# Minibinder replacements against a DUF2262 domain-containing protein

The target is a DUF2262 domain-containing protein from Bacillus.

Target sequence: SLRTANQLMQEQAKWDSSIKSFAANQLIDLAKDRKEQDESAEKQEELTLNQFISRISLESLHVYPQGEFEVYYHDGDLFWGHVIIVTGNINGSFHDAHIAG

Starting minibinder: QYIEIEVIILEDDDETIKLEFIIIDDDGNERRYSFEGDKNDRDVVHDIVLFLRSALRAARRLARKQGKNLDVTIIIVEDEDGKLYILVDVRIR

Predicted complex (target, then binder):
Amino acid sequence: SLRTANQLMQEQAKWDSSIKSFAANQLIDLAKDRKEQDESAEKQEELTLNQFISRISLESLHVYPQGEFEVYYHDGDLFWGHVIIVTGNINGSFHDAHIAG
Amino acid sequence: QYIEIEVIILEDDDETIKLEFIIIDDDGNERRYSFEGDKNDRDVVHDIVLFLRSALRAARRLARKQGKNLDVTIIIVEDEDGKLYILVDVRIR
């Protein structure tokens, strides 16, 4: 709803941080697997949660009835340009994080 | 000197969602990108996001030709009746 969207925009830094942390915990192993398969990359420092979080950025916010949302993040080259999608509810529960594209 | 972006919902009823993404440069040149989707398709909102991503890619290309970077956030709200509201927040540089 519009109330949900307004609340998220007013507290964007807080919610963005929480959602990114959830996404990082759910997807970091997948990001590590794709990095190891990248033939053009030298082996480098292991990808950390903080590096994951710092590389992704908000692209869009979708707000549904009853406080449900989906957040789309630019992948920061972690997933070859795919989008990172996190679903959850404004009550603080996060349901899922996955890539699409 | 700058780029104007507009997103217009042309139709939003029980069966159809139609929208346009419009890029207007400072010379008045328009580029229009149209989307039509089936409201009965459970993936239609996802398809709208993919459409907007593609259209924004074109807008970013035009901005880079002017030496500028666009920072864009899209907000899509669906109310309890299934009606969609789209807000595009565009910042240059």

All structures and binding outcomes here are computed predictions, with no experimental measurements behind them.

## Trial 1: V45L, I76N and V77I

Together, V45L, I76N and V77I are predicted to destabilize the complex, so the starting design remains the running best. In that design, Ile76 on binder strand 4 forms backbone hydrogen bonds with target Leu61 and Val63 and rests against His62. Binder Val77 meets target Ser1, Leu2 and Val63, while Val45 on binder helix 1 only grazes the surface. The variant cannot be placed reliably. Putting a polar asparagine in the paired strand is a plausible cause, though it is not tested separately.

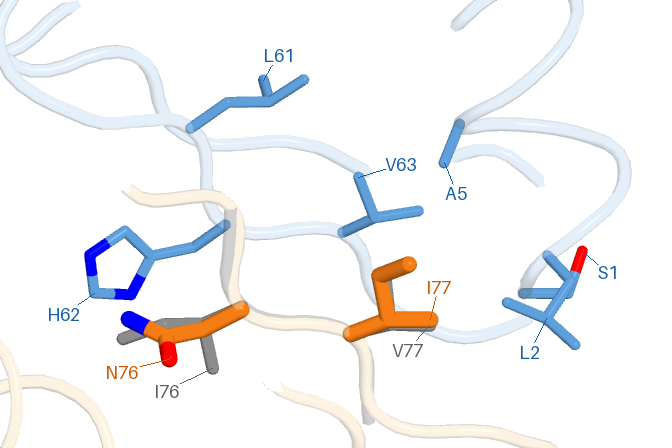
Binder replacements V77I and I76N, with old side chains in gray, new ones in orange, and target Ser1, Leu2, Ala5, Leu61, His62 and Val63 in blue. These views use one predicted model apiece and draw its polar contacts as dashes; the text goes by what most predictions agree on, which may be fewer bonds.

## Trial 2: V72I and E78D

The strand 4 pair V72I and E78D is predicted to diminish binding and is dropped. In the running best, binder Val72 just reaches target Glu59, and binder Glu78 pairs its backbone with target Val63 while leaning on Tyr64. The variant's binding geometry is uncertain. Aspartate keeps the charge but generally suits strands poorly, which may matter here, as may the added bulk at position 72.

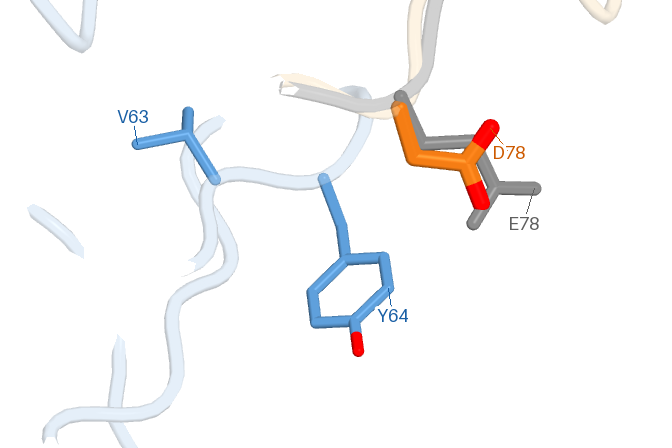
Binder replacement E78D beside target Val63 and Tyr64.

## Trial 3: T73N, I76V and E80R

Combining T73N, I76V and E80R gives a design that is inferior by the score, and the running best stands. All three sites normally touch the target: binder Thr73 lies against target Leu58, binder Ile76 against target His62, and Glu80, in the binder loop after strand 4, against target Pro65. With no trustworthy model of the new complex, the loss cannot be assigned to any one replacement.

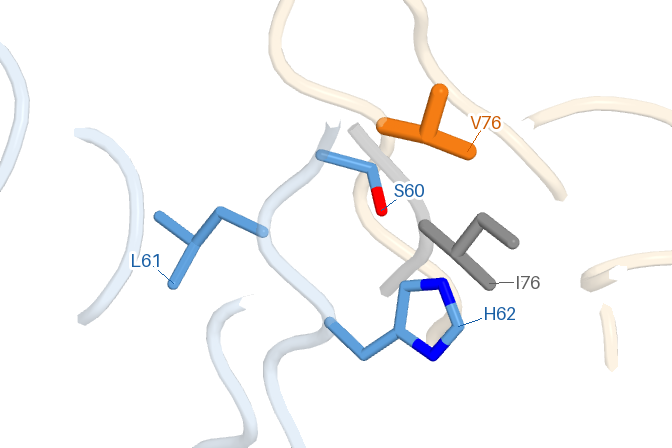
Binder replacement I76V with target Ser60, Leu61 and His62.

## Trial 4: T73Y

On its own, T73Y is predicted to be damaging and is not kept. Binder Thr73 offers a small, strand-friendly side chain to target Leu58, just ahead of the backbone pairing between the proteins. A tyrosine ring may be a poor fit for that space, although the variant is too uncertainly positioned to show a clash.

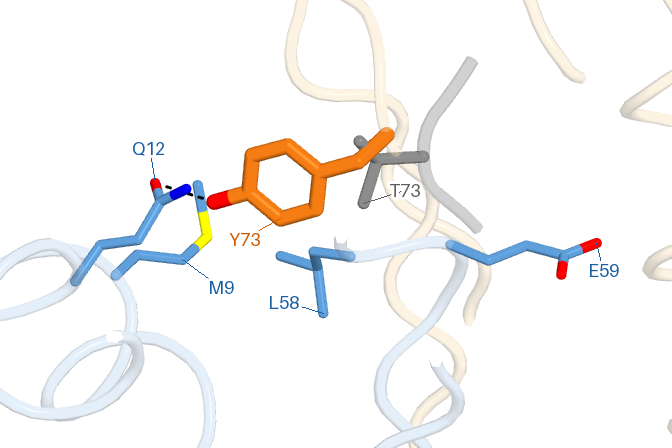
Binder replacement T73Y among target Met9, Gln12, Leu58 and Glu59.

## Trial 5: R60N

R60N is predicted to be tolerated, but brings no gain and is not carried forward. Arg60, on binder helix 1, makes only glancing contact with target His74, and the shorter asparagine has no consistent partner. The long, charged side chain appears to contribute little here.

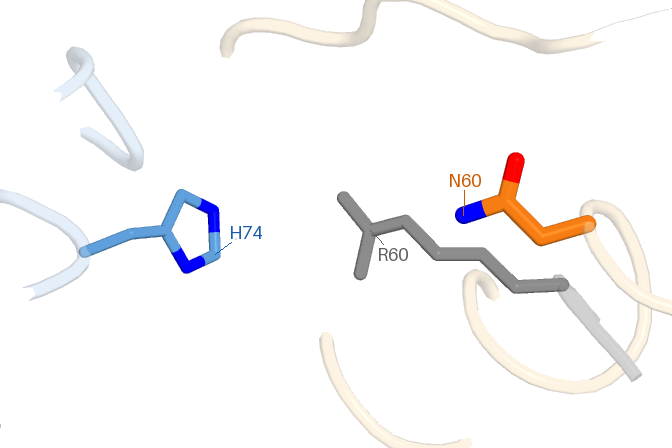
Binder replacement R60N near target His74.

## Trial 6: R53A and T73D

Making R53A and T73D together is predicted to destabilize the complex, so neither is retained. From binder helix 1, Arg53 lies along target Glu59, forms a salt bridge with it and hydrogen bonds to the backbone of target Gly81. Alanine can supply neither polar interaction, and aspartate at binder position 73 adds negative charge near target Leu58 and Glu59. Either could hurt, and no dependable structure is available to distinguish them.

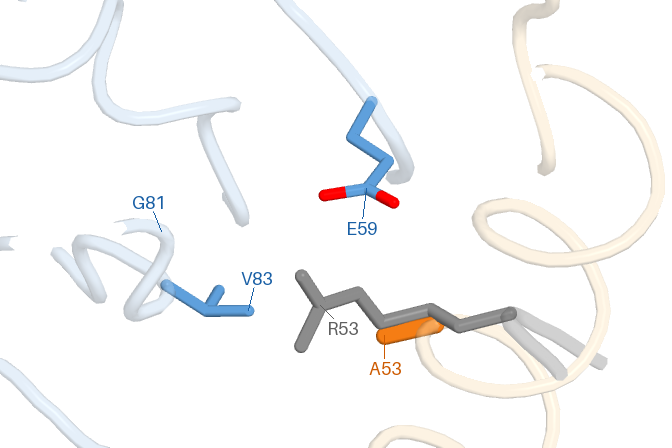
Binder replacement R53A with target Glu59, Gly81 and Val83.

## Trial 7: E78S

E78S leaves predicted binding about level, and the running best is unchanged. Serine preserves the strand 4 backbone bond to target Val63 and exchanges contact with target Tyr64 for a hydrogen bond to His62. Elsewhere, binder His46 loses its hydrogen bond to target Tyr72, and binder Val49 and Val77 lose their packing with target His62 and Val63, respectively. The even result suggests that the backbone bond at position 78 matters more than the charge.

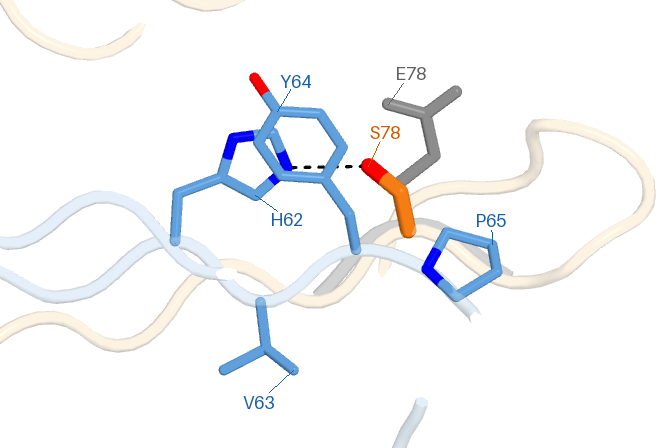
Binder replacement E78S alongside target His62, Val63, Tyr64 and Pro65.

## Trial 8: T16S

By the score, T16S is neither superior nor inferior, and it is not adopted. Position 16 sits on binder strand 2, where neither side chain holds a contact with the target. Binder Val49 loses its packing against target Tyr72, with no evident cost.

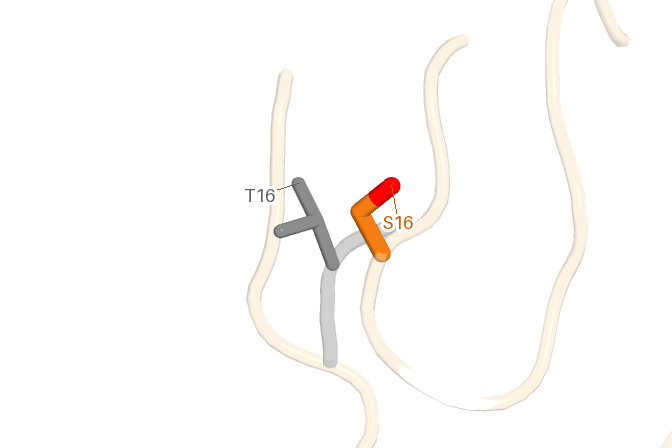
Binder replacement T16S, with no target residue near enough to draw.

## Trial 9: L52F

L52F is predicted to boost binding, and this design becomes the running best. Neither leucine nor phenylalanine at this helix 1 position engages the target consistently, so the effect seems indirect. Binder Arg53 gains contact with target Val83, and binder Glu78 gains a hydrogen bond to target His62. Meanwhile, binder Val49 and Val77 give up packing with target His62 and Val63, respectively. The larger ring may adjust how the helix sits within the binder, but the contacts do not establish a mechanism.

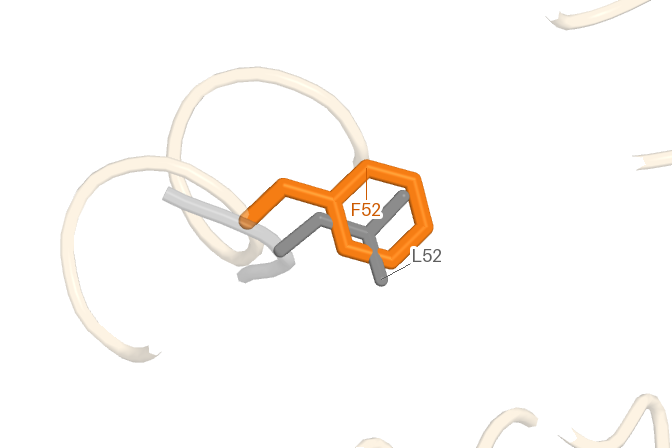
Binder replacement L52F, with no target residue within drawing range.

## Trial 10: R53K

R53K is predicted to diminish binding relative to the L52F design, so arginine stays. In the running best, binder Arg53 spans target Glu59, Val83 and the backbone of Gly81. The lysine variant has no reliable bound arrangement despite retaining the positive charge. This suggests that the site depends on arginine's reach and its broad guanidinium group, which can bond to a carboxylate and a backbone carbonyl at once.

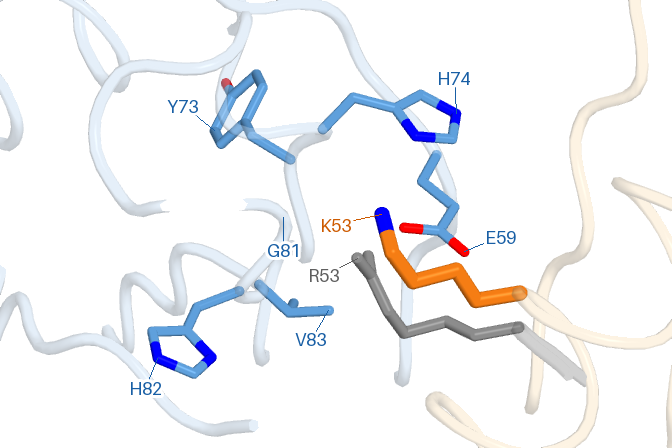
Binder replacement R53K amid target Glu59, Tyr73, His74, Gly81, His82 and Val83.

## Trial 11: I76V

Tested alone, I76V is inferior by the score and is set aside. Valine maintains the backbone bonds to target Leu61 and Val63 and still touches His62, but binder Glu78 loses its hydrogen bond to that histidine. Isoleucine's extra carbon may improve the fit against the ring or help orient it. This replacement could therefore account for some of the loss in trial 3.

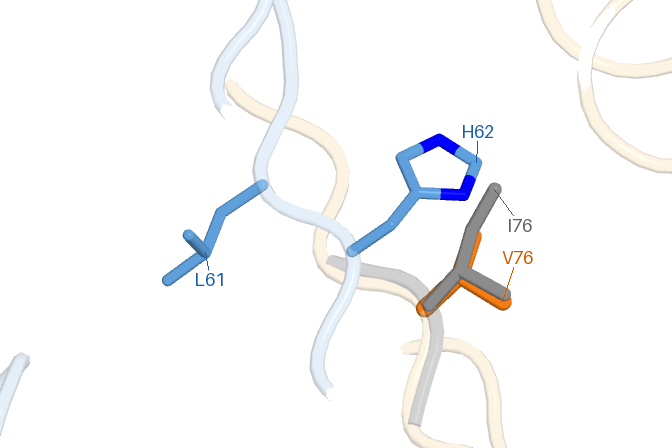
Binder replacement I76V next to target Leu61 and His62.

## Trial 12: I75D and E80D

The combination of I75D and E80D is predicted to be severely damaging and is discarded. In the running best, binder Ile75 makes a hydrophobic contact with Met9 on a target helix, and binder Glu80 rests on target Pro65. The variant cannot be positioned with confidence. A charge facing methionine from the middle of the paired strand seems more disruptive than shortening a loop glutamate, but the effects are not separated.

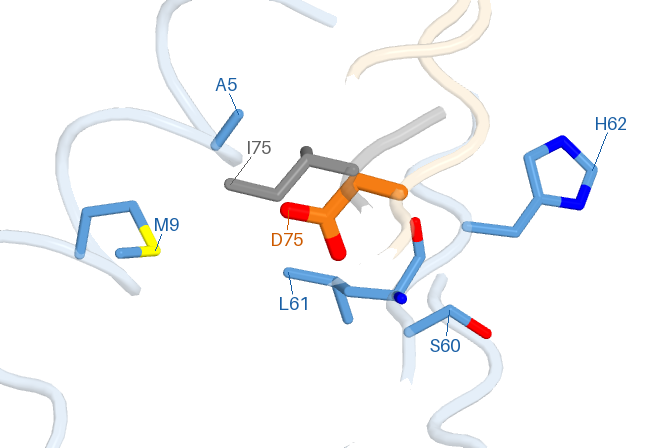
Binder replacement I75D, with the variant overlaid on the earlier design's pose, near target Ala5, Met9, Ser60, Leu61 and His62.

## Trial 13: R60K and I76F

R60K with I76F is predicted to destabilize the complex, leaving the L52F design in place. No reliable new contacts can be read from the model. Binder position 60, at the margin near target His74, accepts asparagine in trial 5, so suspicion falls mainly on I76F. A rigid ring may crowd target His62 and disturb the adjacent strand pairing.

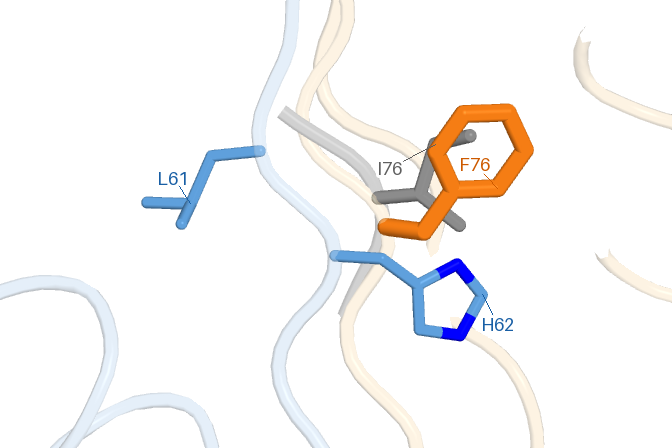
Binder replacement I76F beside target Leu61 and His62.

## Trial 14: V45T, H46M and L87Y

As a set, V45T, H46M and L87Y are predicted to be advantageous, and all join L52F in the running best. Beforehand, His46 on binder helix 1 only brushes target Tyr72, Ile85 and Ala100. The flexible, nonpolar methionine settles against target Tyr72, Val83 and Ile85. On binder strand 5, Tyr87 reaches target Leu2, whereas leucine has no lasting contact.

Binder position 45 trades valine's packing with target His62 for threonine's faint contacts with His62, Glu70 and Tyr72. Better coverage of hydrophobic surface plausibly explains the gain, although no single replacement can take the credit.

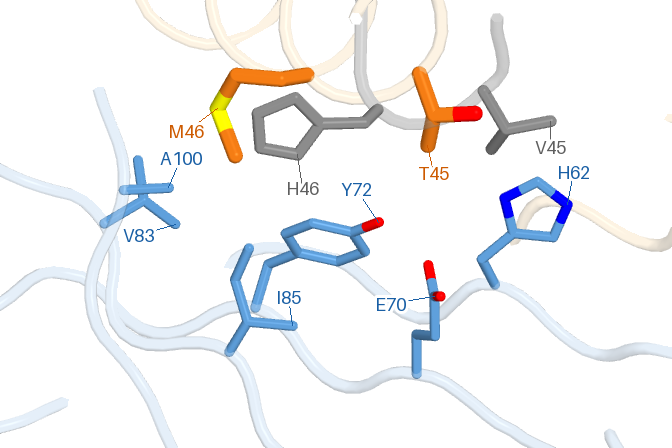
Binder replacements H46M and V45T with target His62, Glu70, Tyr72, Val83, Ile85 and Ala100.

## Trial 15: V77M, D79T and Y87N

V77M, D79T and Y87N together are predicted to diminish binding sharply, and none is kept. Binder position 77 shifts from target Ser1 and Leu2 to Leu2 and Ala5, binder position 79 remains marginal near target Pro65, and binder Asn87 loses the tyrosine's contact with target Leu2.

Some contacts are gained: binder Thr45 presses against target His62 and Tyr72, and binder Glu78 forms a backbone hydrogen bond with target Ser1. Losing the aromatic cover and a strand-favoring valine may outweigh these, but the contacts do not fully explain so large a drop.

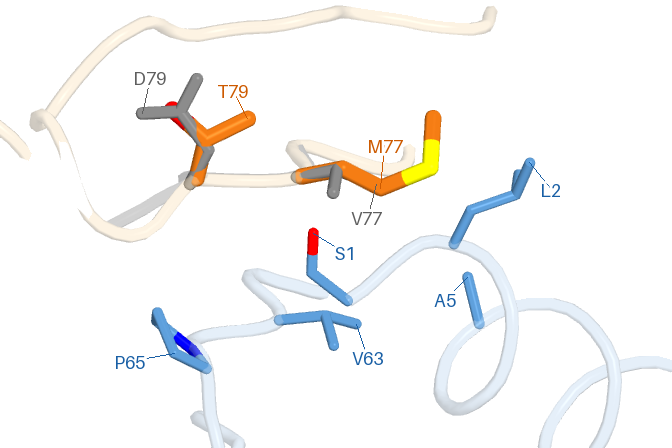
Binder replacements V77M and D79T near target Ser1, Leu2, Ala5, Val63 and Pro65.

## Trial 16: I48L and L56R

The helix 1 replacements I48L and L56R are predicted to stabilize the complex, and both enter the running best. Binder Leu56 has no regular target partner, but arginine forms a salt bridge with target Glu59, the acid that binder Arg53 also engages. Binder Ile74 gains packing with target Ser60, as does binder Asp89 with target Met9. Position 48 makes no persistent contact with either side chain, so the salt bridge is the likelier explanation, though an internal effect of I48L remains possible.

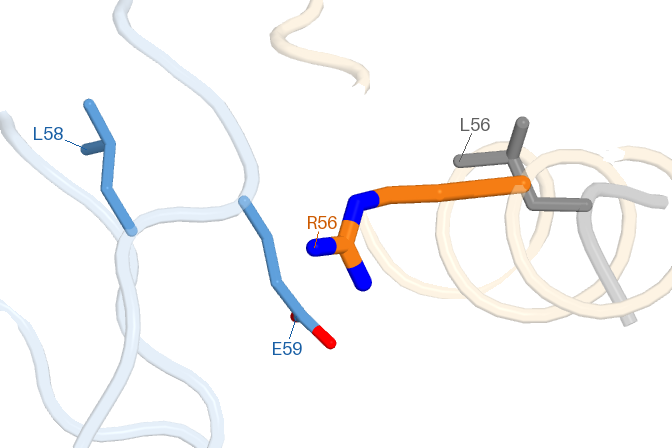
Binder replacement L56R with target Leu58 and Glu59.

## Trial 17: E78V and V90A

E78V and V90A are predicted to be tolerated, without displacing the running best. Binder Val78 cannot make glutamate's hydrogen bond to target His62, yet it keeps the backbone bond to target Val63 and the contact with Tyr64. Position 90, on binder strand 5, has no stable target contact before or after. As with serine in trial 7, position 78 seems able to do without its charge while the strand pairing holds.

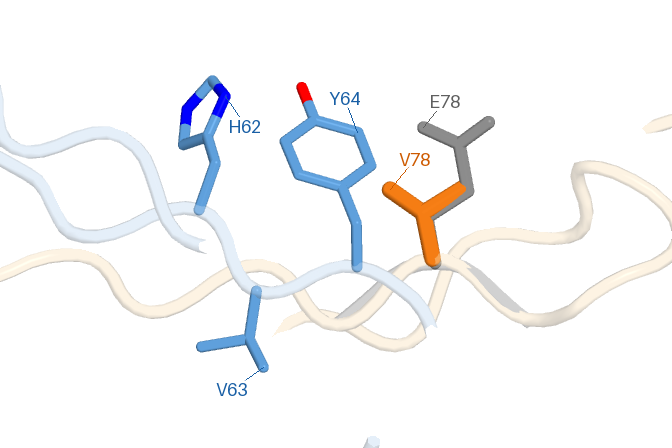
Binder replacement E78V alongside target His62, Val63 and Tyr64.

## Trial 18: D27R

The charge reversal D27R is predicted to be roughly neutral and is left out. Position 27 lies in a binder loop, and neither residue engages the target. Extra positive charge away from the interface appears to offer little here.

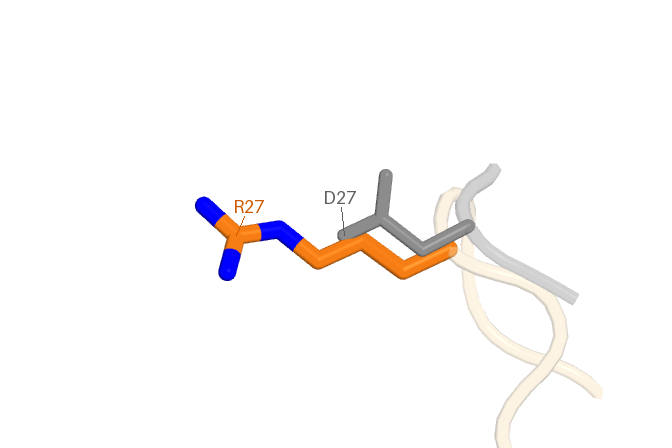
Binder replacement D27R, with no target residue close enough to appear.

## Trial 19: R53L, R56H and E80R

With R53L, R56H and E80R, the design is far inferior by the score, and the running best is retained. Binder Leu53 touches target Glu59, His74 and Val83, but lacks the salt bridge to Glu59 and the hydrogen bond to Gly81. Binder His56 replaces its own salt bridge with hydrogen bonds to target Glu59 and His74, and also leans on the latter. Binder Arg80 still meets target Pro65, binder Thr45 gains packing with target His62, and binder Asp89 parts from target Met9.

Plenty of contact remains, so removing the charged partners of target Glu59 is a reasonable explanation for the large loss, although the replacements are not isolated.

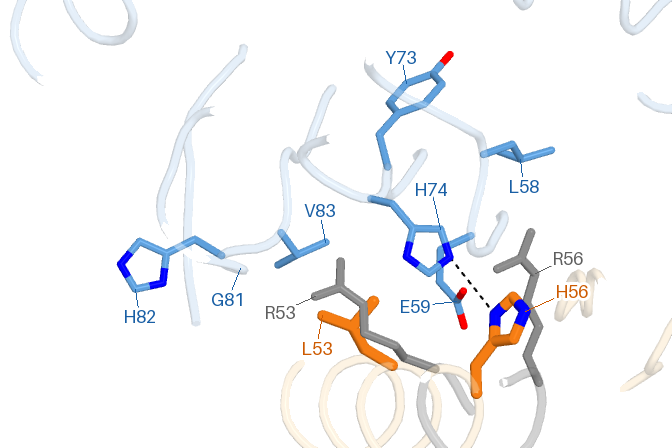
Binder replacements R53L and R56H among target Leu58, Glu59, Tyr73, His74, Gly81, His82 and Val83.

## The resulting design

The overall best comes from trial 16 and carries V45T, H46M, I48L, L52F, L56R and L87Y. It is far superior to the starting design by the score, and its interface is predicted with confidence.

Final minibinder: QYIEIEVIILEDDDETIKLEFIIIDDDGNERRYSFEGDKNDRDVTMDLVLFFRSARRAARRLARKQGKNLDVTIIIVEDEDGKLYIYVDVRIR

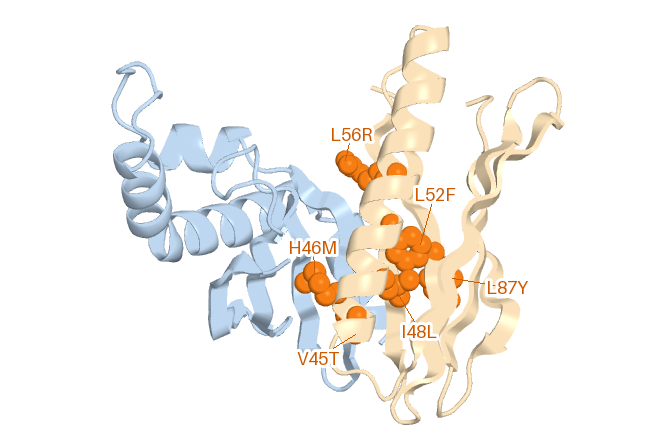
The whole final complex, with the target in pale blue, the binder in pale orange and side chains that differ from the start as orange spheres.

## What the predictions favor against this target

The predictions favor a binder strand that pairs with the target's strand from Glu59 to Val63, using the backbones of binder Ile74, Ile76 and Glu78. Branched, strand-forming side chains suit this stretch: binder Thr73 by target Leu58, Ile75 by target Met9, Ile76 by target His62 and Val77 by target Leu2. Position 76 appears to need isoleucine's particular shape, since even valine costs predicted binding. Position 78 is more permissive, accepting serine or valine, though the design containing aspartate fares worse.

On the binder helix, the favored arrangement places arginines at positions 53 and 56 against target Glu59. Binder Arg53 also bonds to the backbone of target Gly81, and lysine is not an adequate substitute. Hydrophobic contacts complete the modelled interface, with binder Met46 on target Val83 and Ile85, binder Val49 on target Tyr72, and binder Tyr87 on target Leu2. Support for Met46 and Tyr87 comes only from combined replacements, while binder Phe52 helps on its own, apparently indirectly.

The clearest replacements to avoid are R53K, T73Y and I76V, each predicted to be damaging alone. With less certainty about individual causes, the predictions also argue against placing aspartate or asparagine within binder positions 73 to 76, enlarging positions 76 or 77, removing the ring at position 87, or leaving target Glu59 without a positively charged partner.